Designing a minibinder for YceI

The target is the polyisoprenoid-binding protein YceI, from Gammaproteobacteria.

Target sequence: MGYRWVVGAGGLYLALAFAAVQAAPGAWAIQHDESRLGFIATQEGEAFEGEFAEFDAEMRFSKDALDESRFDVTVDVTSIDAGNSQRNDLLPDEEWFFFERFPRATYVTSTIREGDDAPFEAVGTLTLRGVEREITLPFEWRTEGDRAFMQGRVTLNRRHFDIGQGEWADDDTVAYPVEVVVDLTLERRK

Starting binder sequence: VRLTAKERFHALSVVAYRRELRANGFDVTTPEGRHDLAMLRLYERKLAGLSPEKQEILRRFFAAN

This is the structural model for those sequences.
Amino acid sequence: MGYRWVVGAGGLYLALAFAAVQAAPGAWAIQHDESRLGFIATQEGEAFEGEFAEFDAEMRFSKDALDESRFDVTVDVTSIDAGNSQRNDLLPDEEWFFFERFPRATYVTSTIREGDDAPFEAVGTLTLRGVEREITLPFEWRTEGDRAFMQGRVTLNRRHFDIGQGEWADDDTVAYPVEVVVDLTLERRK
Amino acid sequence: VRLTAKERFHALSVVAYRRELRANGFDVTTPEGRHDLAMLRLYERKLAGLSPEKQEILRRFFAAN
């Protein structure tokens, strides 16, 4: 009389293995050493370039599944470099980015679609200096095997995000338009 | 009485363009020299309307820089 049985878990493991194979189609990893999140602004009619050195994103994109495509971006605002120490010394201040209170910006897409003047458009909420705005980002996407290249540009008005307050609220020294320039190299996640 | 952050920014811009012009021998015959002089004059104008007390602060600031 023996009633000891060994219950095999083999069928259960095979079912779990099949579920894992379907994870995250069209996911892309940013190659930070080949990527740039930049901007172009104007001081007294003279254009200057800046960048954010620290940013990351969940990047899901397929030309054949735009309705499943999504960007979820986080930017370390304190990593900003506006091209010289004179400008950089202002940026932490309450009148500008207020690093102490708003150290991060986010951009989360609600829609990615074919664009009118660009191949694609992302529509999403930009949260910057605590202000939420819907921003449409026109972009190009080129895939070469396991690599992709994404390029987009959008002009923002700094006043729409309360950047440059008080004595800086006019356009006397720093103009209102700021062009954000996105230039990403990505690799397909495995 | 103190200079505001914007007034200090303009004063630093004056210092920066004076340094550029001095480093280039104050040669305003080149496009770069003409540009630097124009920018220097622009920032000087932004400071010209400040109170006499602030003008004295600026004089001390420029003497130190």

The structures and binding changes described here are all computational predictions, with none measured in an experiment.

1. What does S13N, in the binder's first helix, do to binding? Predicted affinity rises sharply, and this mutant becomes the current lead. Ser13 hydrogen-bonds to target Gln86, whereas the longer Asn13 bonds to target Gln43. Elsewhere, binder Phe9 loses its backbone hydrogen bond to Gln86, binder His10 its hydrogen bond to target Thr173, and binder Met39 its contact with target Glu44. The amide pairing with Gln43, or the small rearrangement accompanying it, seems to outweigh those losses.

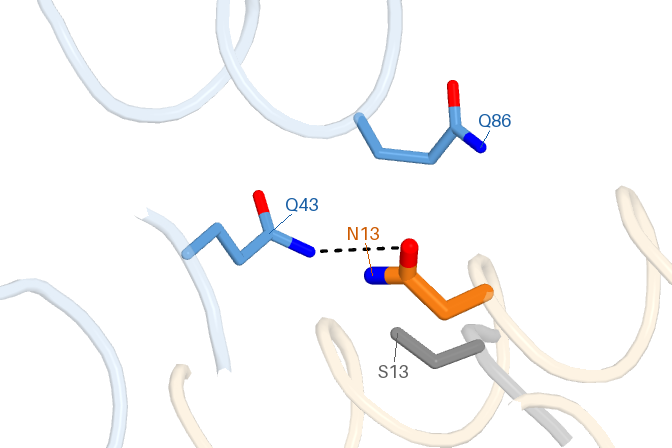
S13N beside target Gln43 and Gln86, with the old side chain in gray, the new one in orange and target residues in blue. In every panel, a dashed line is a polar contact in that particular model; the text counts only contacts that most of the models share.

2. How does T4A fare, in the loop before the first helix? Predicted affinity is essentially unchanged, so the current lead keeps Thr4. Alanine cannot make threonine's hydrogen bond to target Glu167 and only grazes that residue, while binder Ala5 gains a contact with target Trp168. Perhaps the two changes cancel, or the hydrogen bond is worth little.

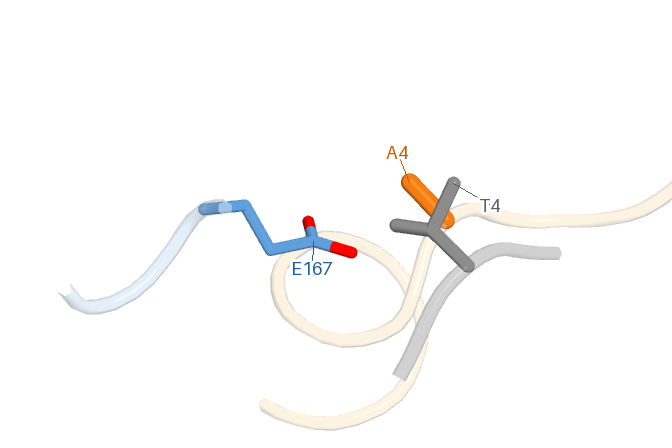
The T4A mutation next to target Glu167.

3. What happens with M39S, in the second helix? Predicted affinity falls, and the mutation is dropped. In the current lead, Met39 rests against target Glu46, but the much shorter serine makes no lasting contact with YceI. This suggests that position 39 needs enough length to reach the target.

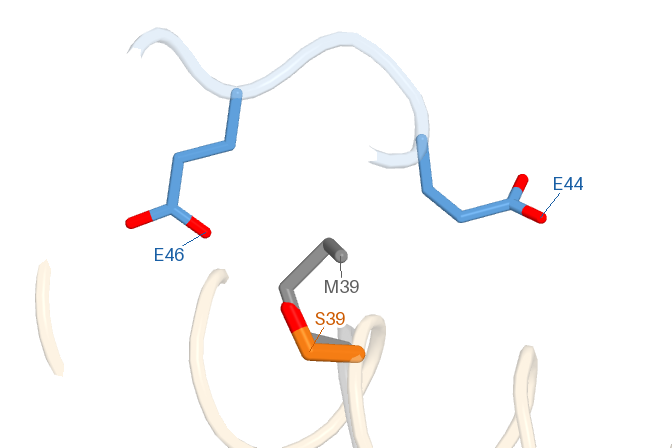
M39S shown with target Glu44 and Glu46.

4. What comes of combining F9Y and M39F? The result is a large fall in predicted affinity, and neither is kept. Binder Phe9, in the first helix, nestles among target Gln43, Gln86, Arg87, Leu90, Trp168 and Thr173. Tyrosine retains most of these neighbors and adds a hydrogen bond to Gln43, but loses Thr173. Binder Phe39 lies against target Glu46, as methionine does. Burying a hydroxyl may be costly, or a rigid ring may suit position 39 poorly; this mutant cannot separate the two.

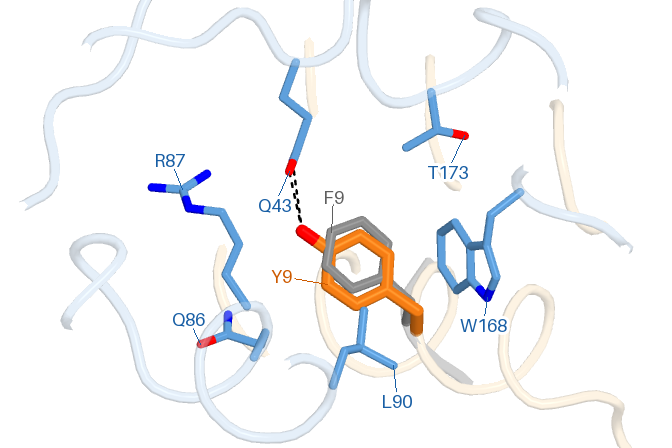
F9Y among target Gln43, Gln86, Arg87, Leu90, Trp168 and Thr173.

5. How does the first helix respond to K6F with F9L? Predicted affinity falls steeply, leaving the current lead in place. The mutant cannot be placed reliably on YceI, so only the original contacts offer clues. Binder Lys6 lies along target Glu167 and Trp168, hydrogen-bonds with Glu167, and forms salt bridges to target Asp170 and Asp172. Phenylalanine offers this acidic loop no positive charge, and leucine removes the broad ring at binder position 9. Either loss could be responsible.

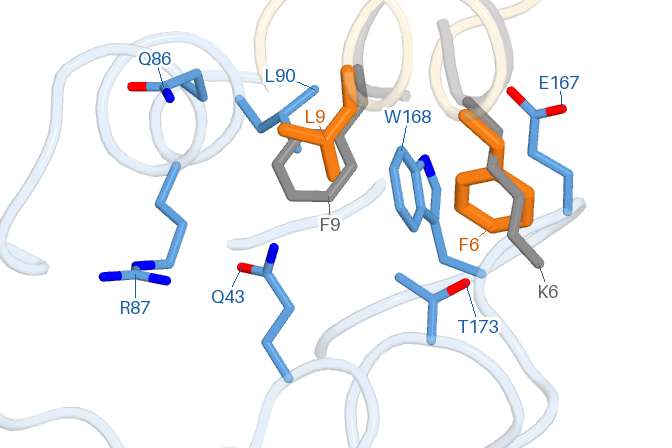
K6F and F9L overlaid on the earlier design's pose, with target residues including Gln86, Leu90, Glu167 and Trp168.

6. What about F9W on its own? Predicted affinity falls a long way, and Phe9 stays. Tryptophan is also aromatic, yet the modelled complex has no dependable arrangement. A plausible reading is that the space phenylalanine occupies, between target Leu90, Trp168 and their neighbors, cannot accommodate the larger double ring.

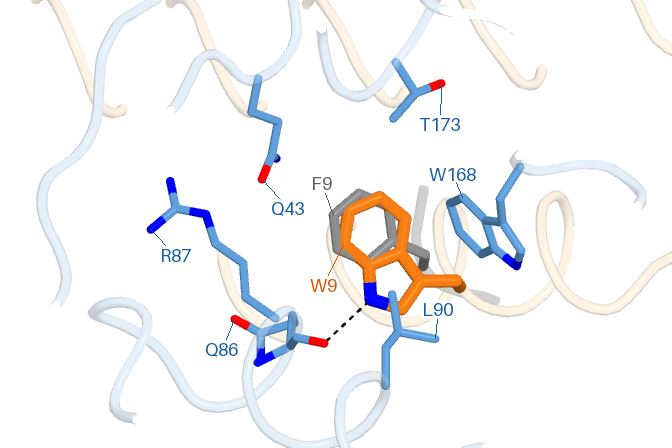
F9W with target Gln43, Gln86, Arg87, Leu90, Trp168 and Thr173.

7. Where do H10F and V28A take the design? Predicted affinity rises, and both mutations join the current lead. In the first helix, His10 sits against target Thr173, while Phe10 only brushes Thr173 and target Glu44. Binder position 28 lies in a loop and has no sustained target contact as either valine or alanine. The contacts do not explain the gain, and neither mutation can be credited alone.

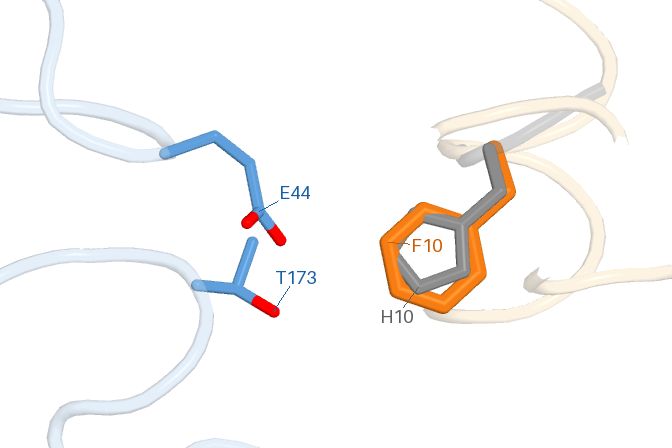
H10F near target Glu44 and Thr173.

8. What is the effect of F9M? It brings a sharp fall in predicted affinity and is discarded. Methionine still meets target Gln86, Leu90 and Trp168, but gives up phenylalanine's contacts with target Gln43, Arg87 and Thr173. A salt bridge gained between binder Lys6 and target Asp172 does not make up the difference. Hydrophobicity alone appears insufficient here, probably because a flexible chain fills the site less completely than a flat ring.

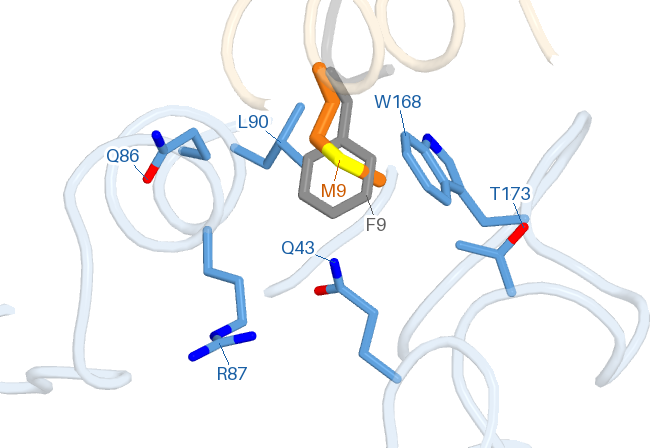
F9M surrounded by target Gln43, Gln86, Arg87, Leu90, Trp168 and Thr173.

9. How does M39R compare with the current lead? Its predicted affinity rises, so Arg39 is carried forward. Where methionine simply leans on target Glu46, arginine forms a salt bridge with it, lies against both it and target Glu44, and hydrogen-bonds to the target backbone at Gln43 and Glu44. Binder His35 gives up its packing against Glu46. A long side chain tipped with positive charge and hydrogen-bond donors seems well matched to this acidic stretch, consistent with the setback from short, neutral serine.

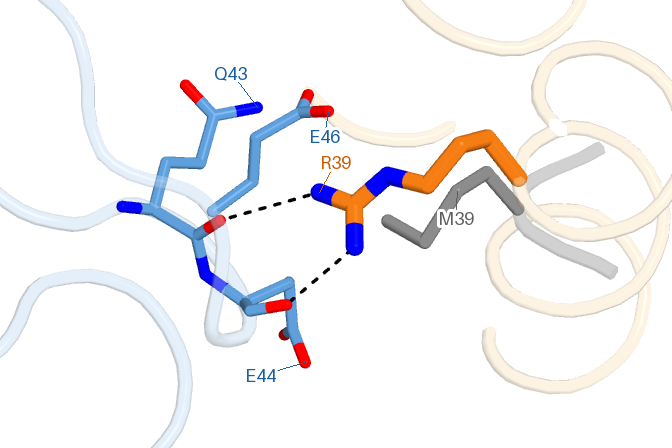
M39R alongside target Gln43, Glu44 and Glu46.

10. What does K46L do, farther along the second helix? Predicted affinity falls heavily, and the current lead retains Lys46. The lysine forms a salt bridge with target Glu44, which the uncharged leucine scarcely reaches. Binder Lys6 also loses its salt bridge to target Asp170, and binder Tyr17 its hydrogen bond to target Glu46. The charge pair at position 46 may therefore help hold the wider interface in register.

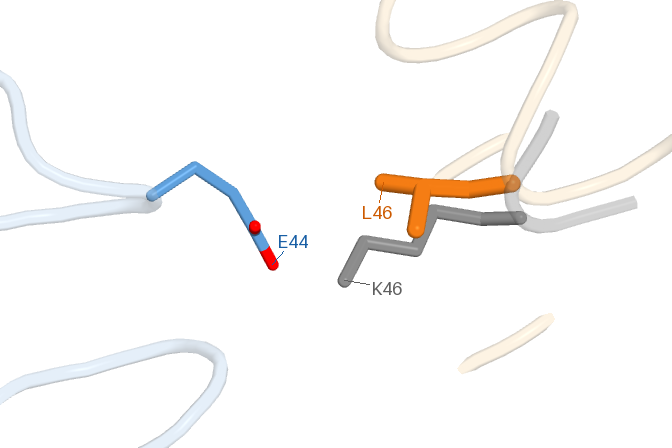
The K46L mutation beside target Glu44.

11. How does the binder fare with F9A? There is a steep fall in predicted affinity, and the mutant is set aside. Its position on YceI is too uncertain to assign new contacts. A methyl group cannot span the site that Phe9 occupies against target Gln86, Leo90 and Trp168, so the mutation probably removes a central anchor.

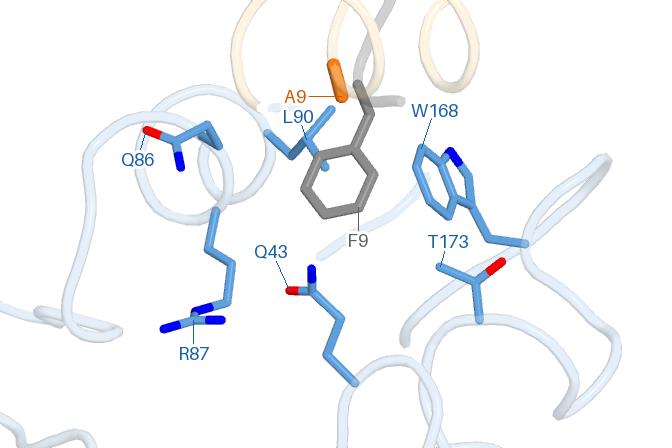
F9A superimposed on the earlier design's pose, with target Gln43, Gln86, Arg87, Leu90, Trp168 and Thr173.

12. What follows from K46Y? Predicted affinity falls far below that of the current lead, which stands. No trustworthy binding geometry emerges. Tyrosine is long and can donate a hydrogen bond, but it is neutral and cannot reproduce lysine's salt bridge to target Glu44. Together with the leucine result, this points to a need for positive charge, though shape may matter too.

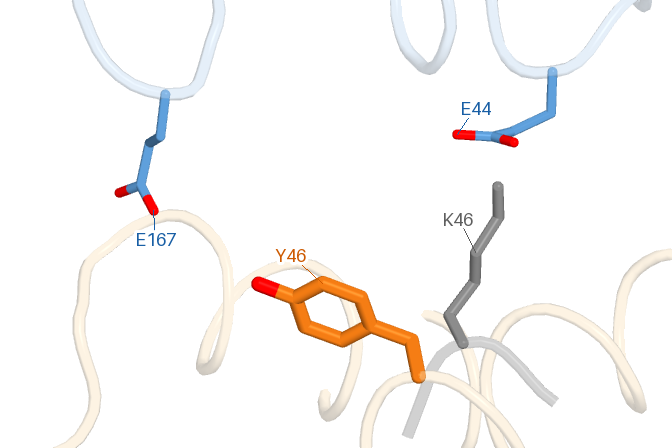
K46Y shown with target Glu44 and Glu167.

13. What happens when F9H is paired with K46L? Predicted affinity falls sharply, and neither mutation is adopted. How this mutant would sit on the target is unresolved. Histidine puts a smaller, more polar ring where Phe9 meets target Leu90 and Trp168, while leucine removes the charge facing target Glu44. Because K46L is already very damaging alone, the pair says little about histidine itself.

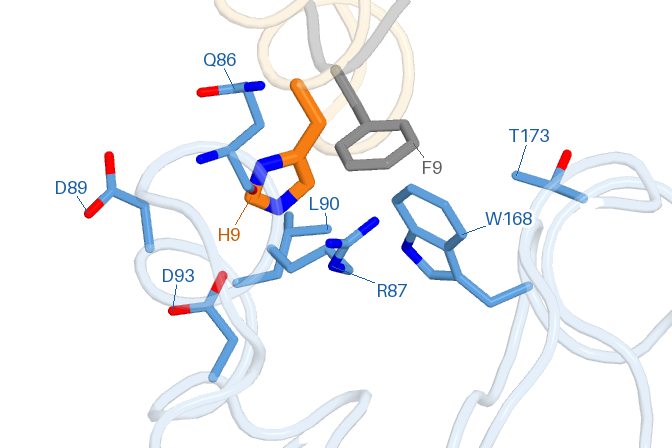
F9H laid onto the earlier design's pose, with target residues including Gln86, Arg87, Leu90 and Trp168.

14. How do K6G and Y43F behave together? Predicted affinity falls by a wide margin, so the current lead is unchanged. The mutant has no reliable placement, but the chemistry removed is clear. Glycine lacks the Lys6 side chain that runs along target Glu167 and Trp168 and pairs with target Asp170, and it tends to destabilize helices. In the second helix, binder Tyr43 touches target Glu44 and hydrogen-bonds to target Gln43, a bond phenylalanine has no hydroxyl to make. Either mutation, or both, could explain the result.

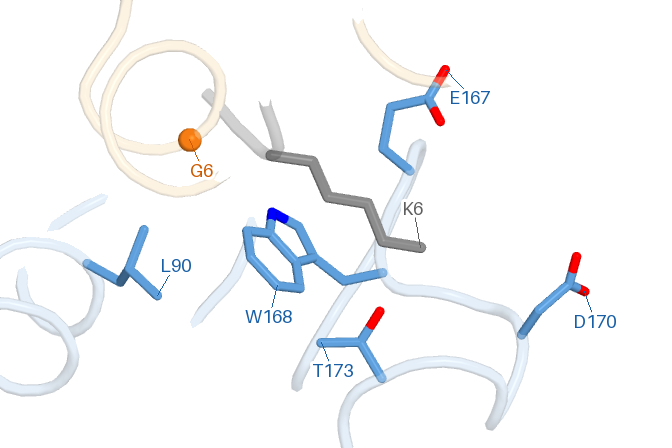
K6G with target Leu90, Glu167, Trp168, Asp170 and Thr173.

15. What is the outcome of F9L plus L42A? The fall in predicted affinity is large, and both are left out. Binder Leu9 keeps contact with target Gln43, Gln86, Leu90 and Trp168, but not Arg87 or Thr173. In the second helix, Ala42 loses leucine's contact with target Glu44. Hydrogen bonds from binder Thr4 and the Ala5 backbone to target Glu167 disappear, as does the one from binder Asn13 to Gln43, although Ala5 now touches Trp168. The smaller side chains seem to unsettle the whole fit, with each one's share unknown.

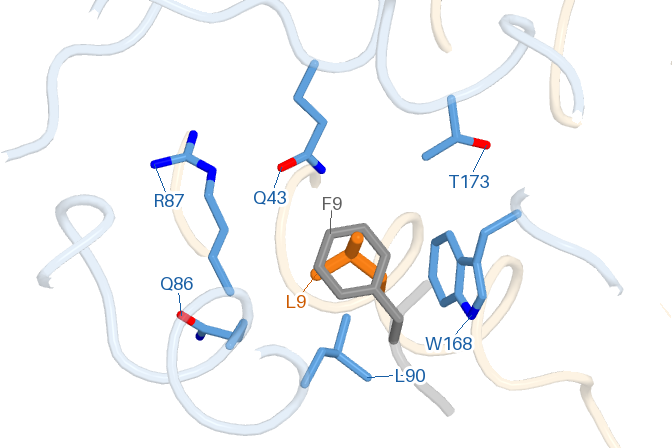
F9L amid target Gln43, Gln86, Arg87, Leu90, Trp168 and Thr173.

The best design overall is mutant 9, which carries H10F, S13N, V28A and M39R. Its predicted affinity is far above that of the starting binder, and its interface is modelled with confidence.

Final binder sequence: VRLTAKERFFALNVVAYRRELRANGFDATTPEGRHDLARLRLYERKLAGLSPEKQEILRRFFAAN

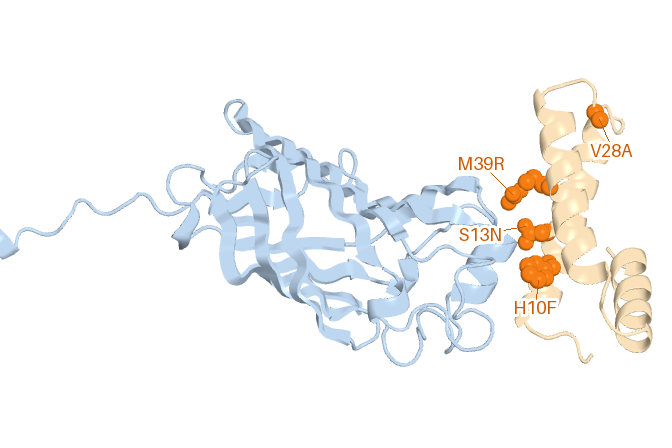
The whole final complex, with YceI in pale blue, the binder in pale orange and side chains that differ from the start as orange spheres.

The predictions favor a binder with a closely fitted aromatic anchor and positive charges facing YceI's acidic patches. The anchor is phenylalanine at position 9, seated among target Gln43, Gln86, Arg87, Leu90, Trp168 and Thr173. Binder Arg39 and Lys46 supply charge to target Glu46 and Glu44, respectively, while binder Asn13 offers an amide to Gln43. Binder Lys6, facing the target's Glu167 to Asp170 loop, also looks worth keeping, as do binder Leu42 and Tyr43 beside Glu44, though their evidence comes only from double mutants. Phe10 and Ala28 are favored as a pair for unclear reasons, and binder position 4 tolerates alanine.

The predictions argue against a larger, much smaller or more flexible side chain at position 9, and no mutant that replaces this phenylalanine does well. They also discourage a short side chain at position 39 and neutral replacements for Lys46.